# Fitting a minibinder to a MaoC-like protein

The surface covered by this binder has two neighbouring parts: the exposed edge of a β-strand, and a patch of loops and short helices rich in hydrophobic side chains. It belongs to a bacterial MaoC-like domain-containing protein, and the binder is a 94-residue miniprotein. Every structure and outcome described here is computed, not measured.

Target sequence: MNLYFEDFEVGEKFSTPGRSIFNTDIVNFVGLTGMYEDLFCNLEYIEKASAFKKRIVPGALTLSVSVGLFSRTCWFDKTGLALTGFRKINFINPLVPGDTIRNECEVIGKQESERRDGGILTLQVIVKNQRDEDIVSYQTLGLMAKRG

Starting binder: MSRRRRSTPEQRRIIRVGERLLKKLKGFNVEVEEDDDKSADYSIKITIESGDGEVSFNVKFGEEDLKSDEAIADVIKQYMAYVFGSVFPDPLNS

In silico complex, binder last:
């Protein structure tokens, strides 16, 4: 069921479904973006020189998958008009292949839009892994349709 | 009046190296501060701001990473690559 601007209240919390991230996701993302860093692609470098000591998921891939998890809900279908910004992005812990993430979200702000018959919804998002560790946190600003 | 607990010499050194490395980022405000993370020997939080934008990340160090200022800087650069997906030019080599 899709939700409108009026359906959200400050303090409301919700979660997305989870998704696992594998080596294939890293390979595809690096190939797509050209992000051929030794940190992501060179196992000899990873073993000998990497501060992470393991192959890690690029931070941008984690953020992209997190944003994509909102599409696994029906809440914003046709009512999420635009993602207008990200704020306060904090990369807390990296992921490794085989990890599963989900979004834990809280509505932290609502503002009427003066230019449109809609409103700005601000969400605090905390990306968590399968061990309930914080991975990335960020805030989204989304333009939402109103009813009617 | 009690005072705030002081940073260790190691934490101060890590912060100093981070500040020196990252002040070469023209057009950005950069903050390097202690982070209280029980899972690491030393931890800092780096915050990079420009206008309305803000990105931060936590950087963890083990004792072996403090063997030189270059080793400290190298850890920070690896975290930058993890966050931003590219290697910054190395300002310590210029």

At the start, binder residues 54 to 58, in its third strand, form backbone hydrogen bonds with the target's Ile89 and Phe91. The binder's third helix lies across the adjoining patch, where its Tyr82 meets target residues Phe52, Ile56, Pro58, Gly59, Phe91 and Pro94. Each step makes substitutions in the best design so far and is compared with that design.

## Step 1: Tyr82→Val + Gly85→Glu

Predicted binding is sharply reduced, and no reliable complex emerges. Valine is probably too short to fill the space that the binder's Tyr82 occupies. Binder Gly85 lies close to the target's Met35 and Glu37, so a glutamate there may also bring like charges together.

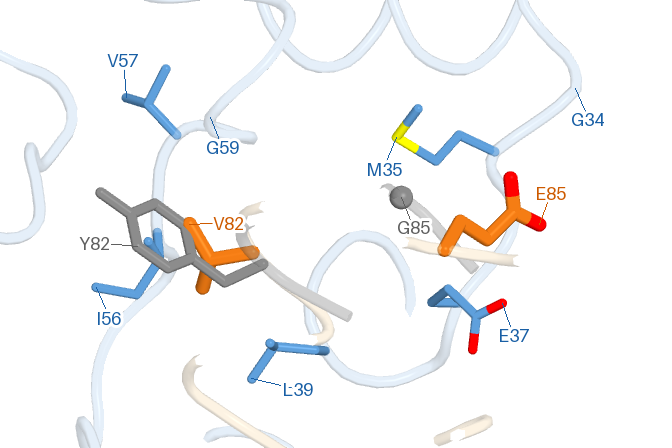
Tyr82→Val + Gly85→Glu near target Met35, Glu37, Ile56 and Gly59, with old side chains in gray, new ones in orange and target residues in blue. Here and below, any dashes link polar atoms that lie close in one sampled model; only those that persist from model to model count as bonds in the text.

## Step 2: Phe57→Lys + Tyr79→Glu + Tyr82→Phe

This design comes out far behind in the prediction, with no dependable binding arrangement. Binder Phe57 and Tyr79 normally rest on the target's Phe91 and Phe52, and charged replacements are likely poor partners for those rings. Position 82 also loses the hydroxyl available for bonding to the backbone of target Asn93, but the three effects cannot be separated.

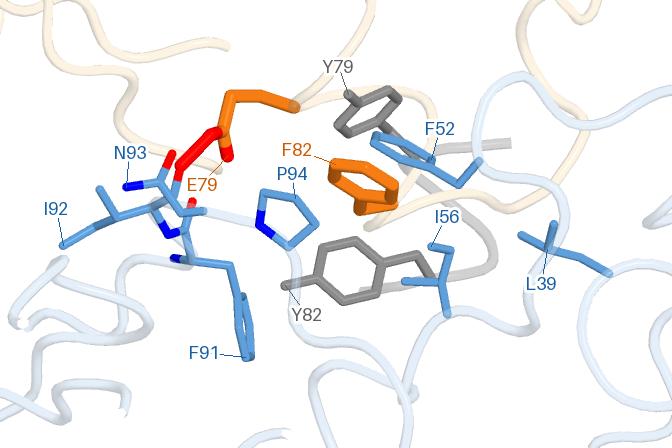
Tyr82→Phe and Tyr79→Glu with target Phe52, Phe91, Asn93 and Pro94.

## Step 3: Phe57→Met + Ala81→Val

Computed binding goes up, and both substitutions are carried forward. Where the binder's Ala81 only grazed target Leu39 and Phe40, valine sits against both and reaches Glu37. Binder Met57 touches the target's Phe91 more lightly than phenylalanine did, while Asn58 gains contact with target Ile92. Better filling at position 81 is a plausible explanation, though neither substitution is tested alone.

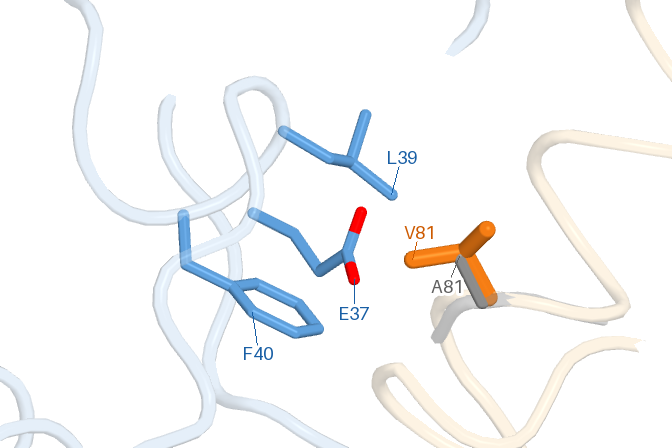
Ala81→Val beside target Glu37, Leu39 and Phe40.

## Step 4: Met57→Leu + Asn58→Lys + Asp74→Asn

Predicted binding is essentially unchanged, so these are not kept. All three binder positions hold their contacts: Leu57 brushes target Asn90 and Phe91, Lys58 keeps the backbone bond to Phe91 and rests on Ile92, and Asn74 skims Ala49. A new hydrogen bond from binder Gln78 to target Tyr45 brings no evident benefit.

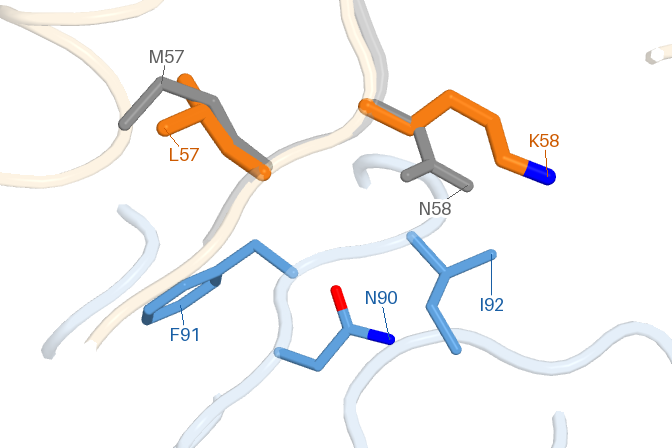
Asn58→Lys and Met57→Leu along target Asn90, Phe91 and Ile92.

## Step 5: Met57→Arg + Val81→Tyr

The pair is predicted to be very harmful, leaving the binder without a trustworthy placement. Tyrosine may be too large for the spot against target Leu39 and Phe40 that valine fills. Arginine, like the lysine in step 2, puts a charge next to the target's Phe91. Either could be responsible.

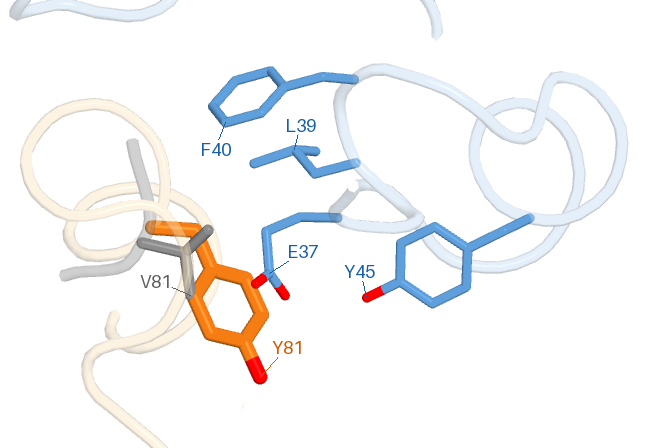
Val81→Tyr among target Glu37, Leu39, Phe40 and Tyr45.

## Step 6: Lys60→Thr + Val75→Ala

This variant is predicted to bind more weakly. Both substitutions shorten a side chain that reaches the target. The binder's Lys60 hydrogen-bonds to target Asn93, whereas threonine makes no lasting contact, and Ala75 only grazes the target Ala51 that valine covered. Both losses could contribute.

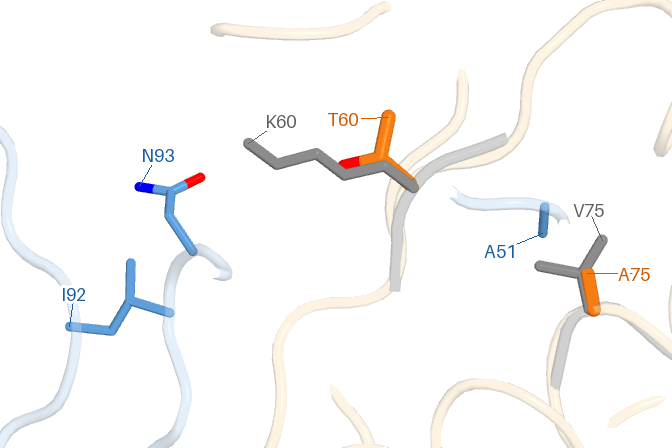
Lys60→Thr + Val75→Ala with target Ala51, Ile92 and Asn93.

## Step 7: Asp74→Ile + Ser86→Asn

The substitutions are predicted to be harmless but bring no gain, and are left behind. Binder Asn86 stays against target Glu37 and adds a hydrogen bond through its own backbone, while Ile74 loses a faint contact with target Ala49. The binder's Gln78 trades its packing on target Ala51 for a bond to Tyr45. These small shifts may cancel.

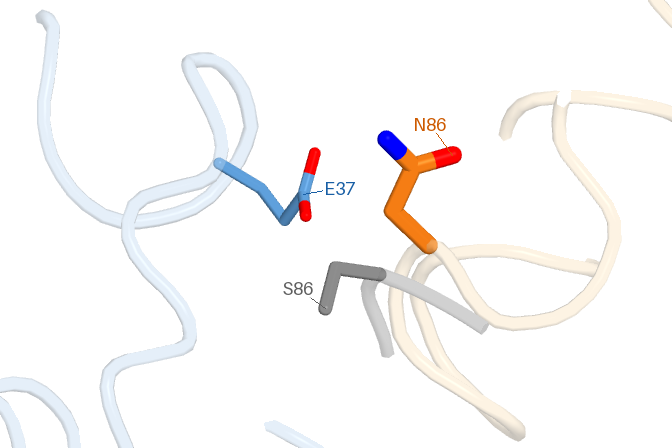
Ser86→Asn next to target Glu37.

## Step 8: Ser56→Tyr + Asp74→Asn

Computed binding goes down steeply. The binder's Ser56 hydrogen-bonds to target Asn90; tyrosine gives up that bond and lies against Lys88 and Asn90, although the backbone pairing survives. Since Asp74→Asn was tolerated in step 4, the tyrosine is the likelier cause, suggesting that added bulk cannot replace this small polar contact.

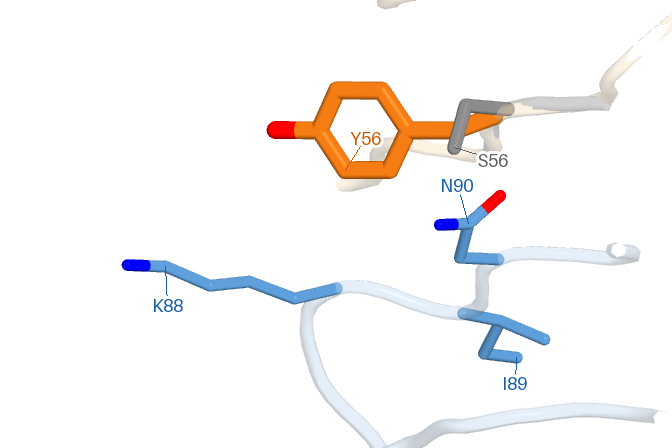
Ser56→Tyr across from target Lys88, Ile89 and Asn90.

## Step 9: Glu54→Arg + Gln78→Tyr

In the prediction this design falls far behind, and its position on the target becomes uncertain. Binder Glu54 lies against target Lys88, where arginine would put two positive charges together. The amide of binder Gln78 bonds to the backbone of target Ala49 and Ala51, an arrangement that a rigid tyrosine ring is unlikely to reproduce.

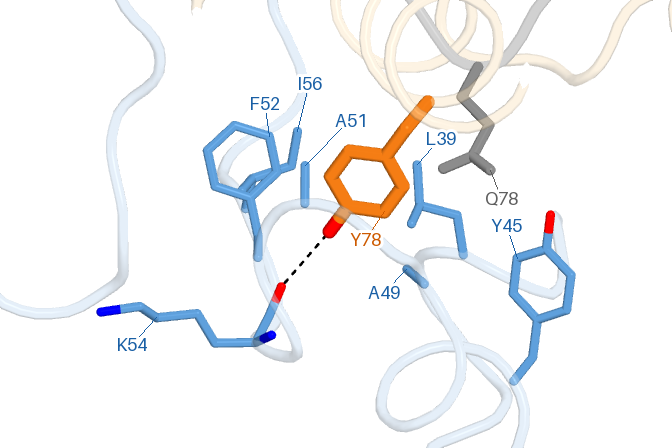
Gln78→Tyr near target Leu39, Tyr45, Ala49, Ala51 and Phe52.

## Step 10: Asn58→Lys + Ser68→Thr + Pro89→Lys

Predicted binding is improved, making this the best design so far. The binder's Pro89 had no stable contact with the target, but lysine forms a salt bridge with target Glu37. Binder Lys58 keeps the contacts asparagine made, and Thr68 stays clear of the interface. The new charge pair is the most plausible source of the gain, although all three substitutions arrive and are kept together.

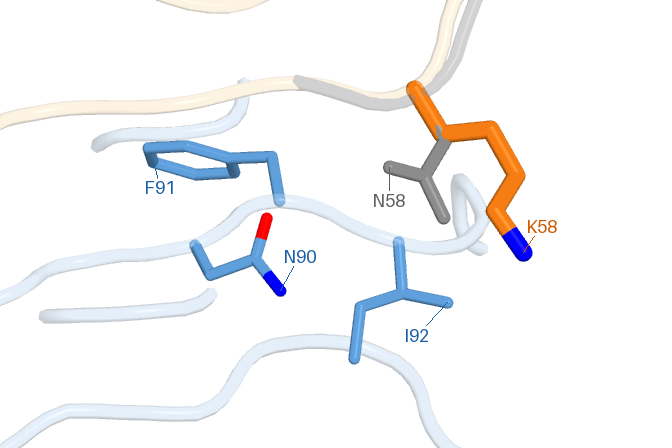
Asn58→Lys beside target Asn90, Phe91 and Ile92.

## Step 11: Glu54→Ser + Lys60→Ile + Val83→Thr

Weaker binding is predicted for this trio. Binder Ser54 keeps the backbone bond to target Ile89 but has no negative charge to offer nearby Lys88. Ile60 cannot make the lysine's bond to target Asn93, and Thr83 sets a polar group against target Phe91. Elsewhere, binder Tyr82 loses its own bond to Asn93, and Gln78 slips off target Leu39.

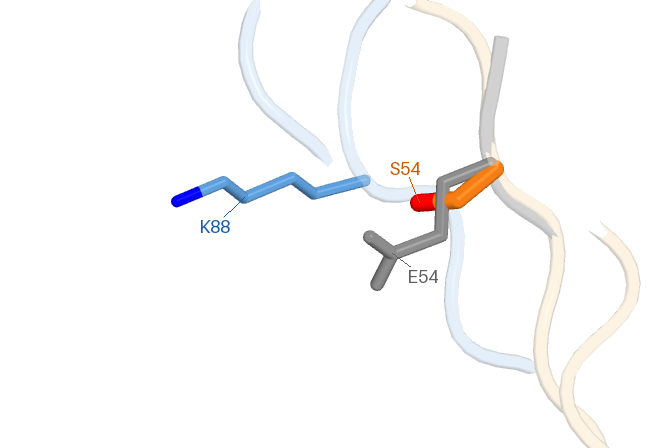
Glu54→Ser next to target Lys88.

## Step 12: Ser43→Ala + Tyr82→Trp

This design comes out ahead in the prediction, and both substitutions are kept. The binder's Trp82 retains contact with target Phe52, Ile56, Pro58, Phe91 and Pro94, along with the backbone bond to Gly59. It now leans on Asn93 and hydrogen-bonds to the backbone of Val57 instead.

An indole offers a broader hydrophobic face and an NH donor, which seems to suit this pocket. Binder position 43 makes no steady contact with the target, though an effect through the binder's fold cannot be excluded.

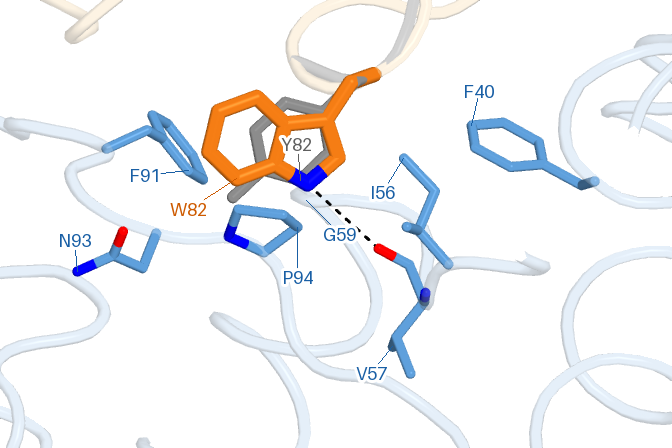
Tyr82→Trp surrounded by target Ile56, Val57, Gly59, Phe91, Asn93 and Pro94.

## Step 13: Glu54→Asp + Gly85→Leu

Predicted binding is greatly reduced. Aspartate preserves the charge at binder position 54 but no longer rests on target Lys88, so length may matter too. Leu85 loses glycine's light contact with target Met35 and Glu37, and binder Ser86 loses a backbone hydrogen bond to Glu37. The loop may need glycine's flexibility to sit this close.

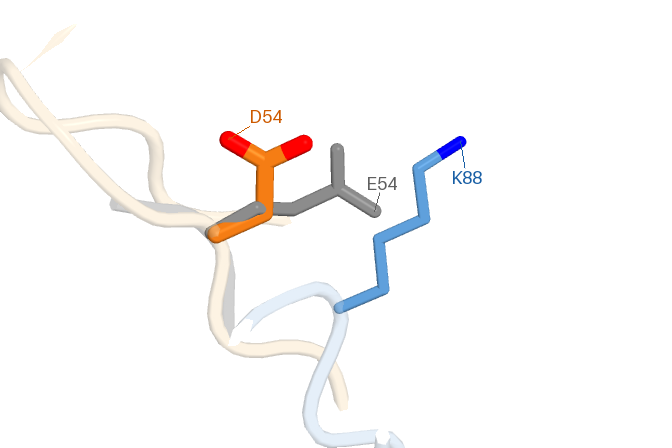
Glu54→Asp opposite target Lys88.

## Step 14: Ser56→Phe + Tyr79→Phe

The binder is predicted to bind much more weakly. Its Phe79 still sits on target Phe52, but Phe56 repeats the pattern of step 8, lying against target Lys88 and Asn90 without serine's hydrogen bond. The backbone bond between binder Glu54 and target Ile89 also disappears, suggesting that the ring disturbs the strand pairing.

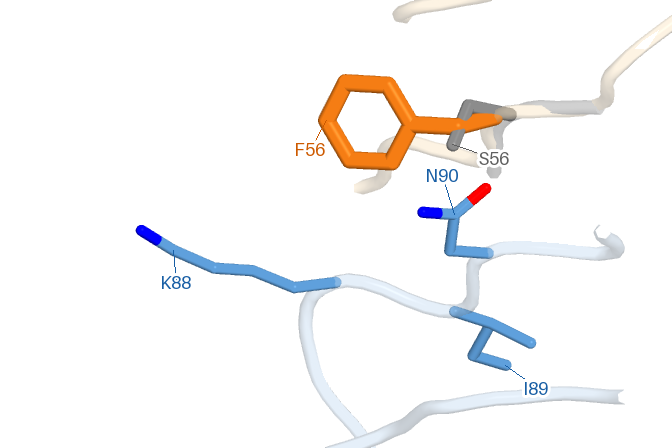
Ser56→Phe alongside target Lys88, Ile89 and Asn90.

## Step 15: Glu54→Ile + Glu64→Asp + Val81→Ala

Computed binding drops a long way. Back at alanine, binder position 81 only skims target Leu39 and Phe40. Ile54 loses the contact with target Lys88, and Asp64 loses a faint one with target Lys53. The result fits a need for some bulk at position 81, but the other losses share the suspicion.

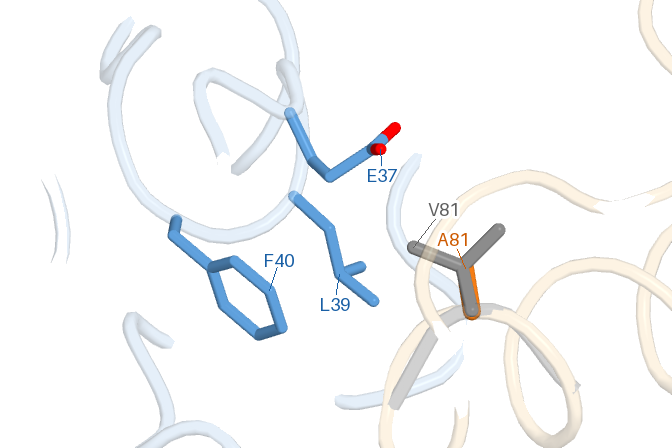
Val81→Ala facing target Glu37, Leu39 and Phe40.

## Step 16: Met57→Gln + Lys58→Arg

These substitutions are predicted to be harmful, and the contacts do not show why. Binder Gln57 lies more closely on target Phe91 than methionine does, and Arg58 keeps the contacts of lysine. One possibility is that position 57 prefers a nonpolar side chain, consistent with leucine being tolerated while lysine and arginine appear in poorly predicted designs.

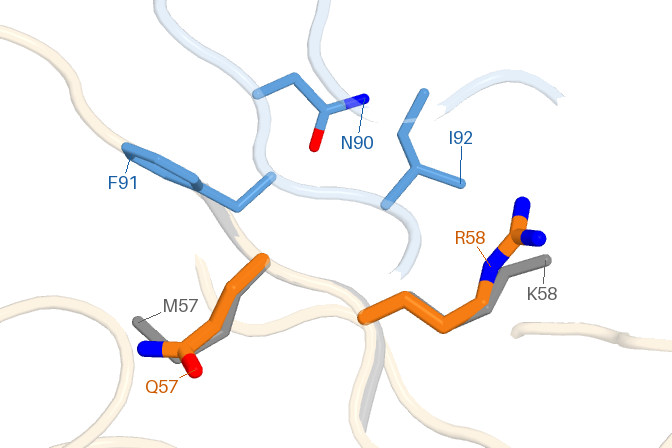
Lys58→Arg and Met57→Gln near target Asn90, Phe91 and Ile92.

## Step 17: Arg6→Asn + Val81→Ile

Predicted binding stays about level, and the best design so far stands. Binder Ile81 meets the same target residues as valine, namely Glu37, Leu39 and Phe40, so the site seems to accept an extra carbon without rewarding it. Binder position 6 has no persistent target contact before or after.

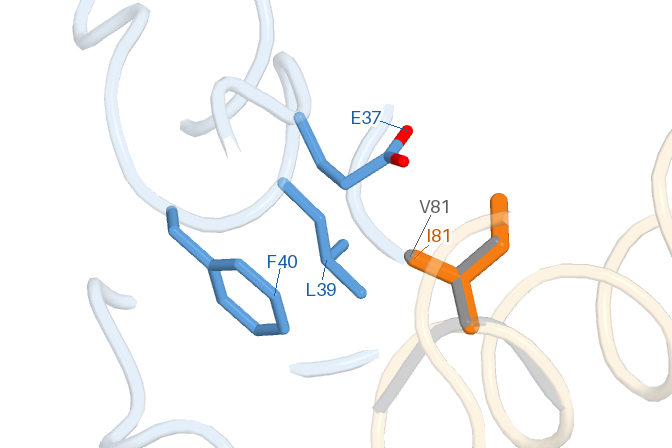
Val81→Ile against target Glu37, Leu39 and Phe40.

## Step 18: Asp52→Glu + Trp82→Leu + Val83→Asp

This combination comes out far behind in the prediction, with no convincing complex. Leucine removes the broad ring and side-chain hydrogen bond of binder Trp82, while Asp83 places a charge where valine met target Phe91. Both look more disruptive than lengthening binder Asp52, which only brushes target Arg87.

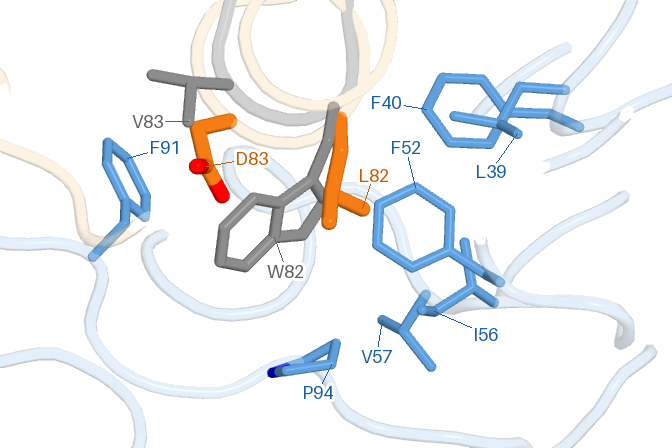
Trp82→Leu and Val83→Asp with target Phe52, Ile56, Val57, Phe91 and Pro94.

## The best design

The overall best is the design from step 12, which carries Ser43→Ala + Phe57→Met + Asn58→Lys + Ser68→Thr + Ala81→Val + Tyr82→Trp + Pro89→Lys. It is predicted to bind much more tightly than the starting design, with a confidently modelled interface.

Final binder: MSRRRRSTPEQRRIIRVGERLLKKLKGFNVEVEEDDDKSADYAIKITIESGDGEVSMKVKFGEEDLKTDEAIADVIKQYMVWVFGSVFKDPLNS

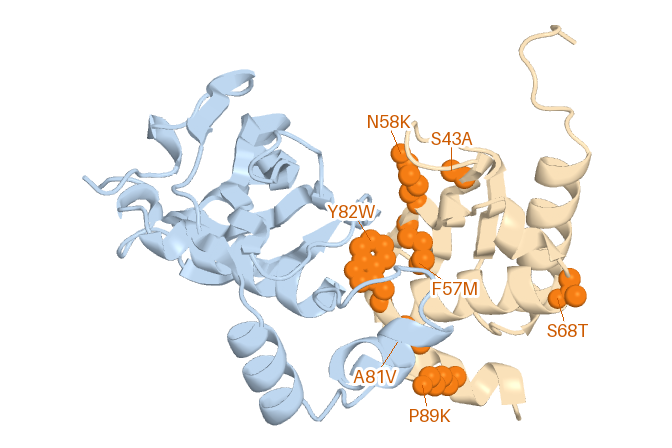
The whole final complex, with the target in pale blue, the binder in pale orange and side chains that differ from the start as orange spheres.

## What this target wants from a binder

Because substitutions were always tested in groups, preferences at single positions are inferences. The predictions favor a strand paired with the target's Ile89 and Phe91. Along it, the binder does best with glutamate at 54 beside target Lys88, a small serine at 56 bonding to Asn90, a nonpolar methionine or leucine at 57, and lysine at 60 reaching Asn93.

On the binder's helix, the predictions favor a large aromatic with a hydrogen-bond donor at 82, preferably tryptophan, and valine or isoleucine at 81 against target Leu39 and Phe40. Around these, the best design keeps Val75 on target Ala51, Gln78 bonded to the target backbone, Tyr79 on target Phe52 and Val83 on target Phe91. Just beyond, it retains Gly85 and pairs Lys89 with the target's Glu37.

The choices to avoid, judging by the predictions, are aromatic rings at binder positions 56, 78 and 81, aliphatic replacements at 82, charges at 57, 79 and 83, and the loss of Glu54, Lys60 or Gly85.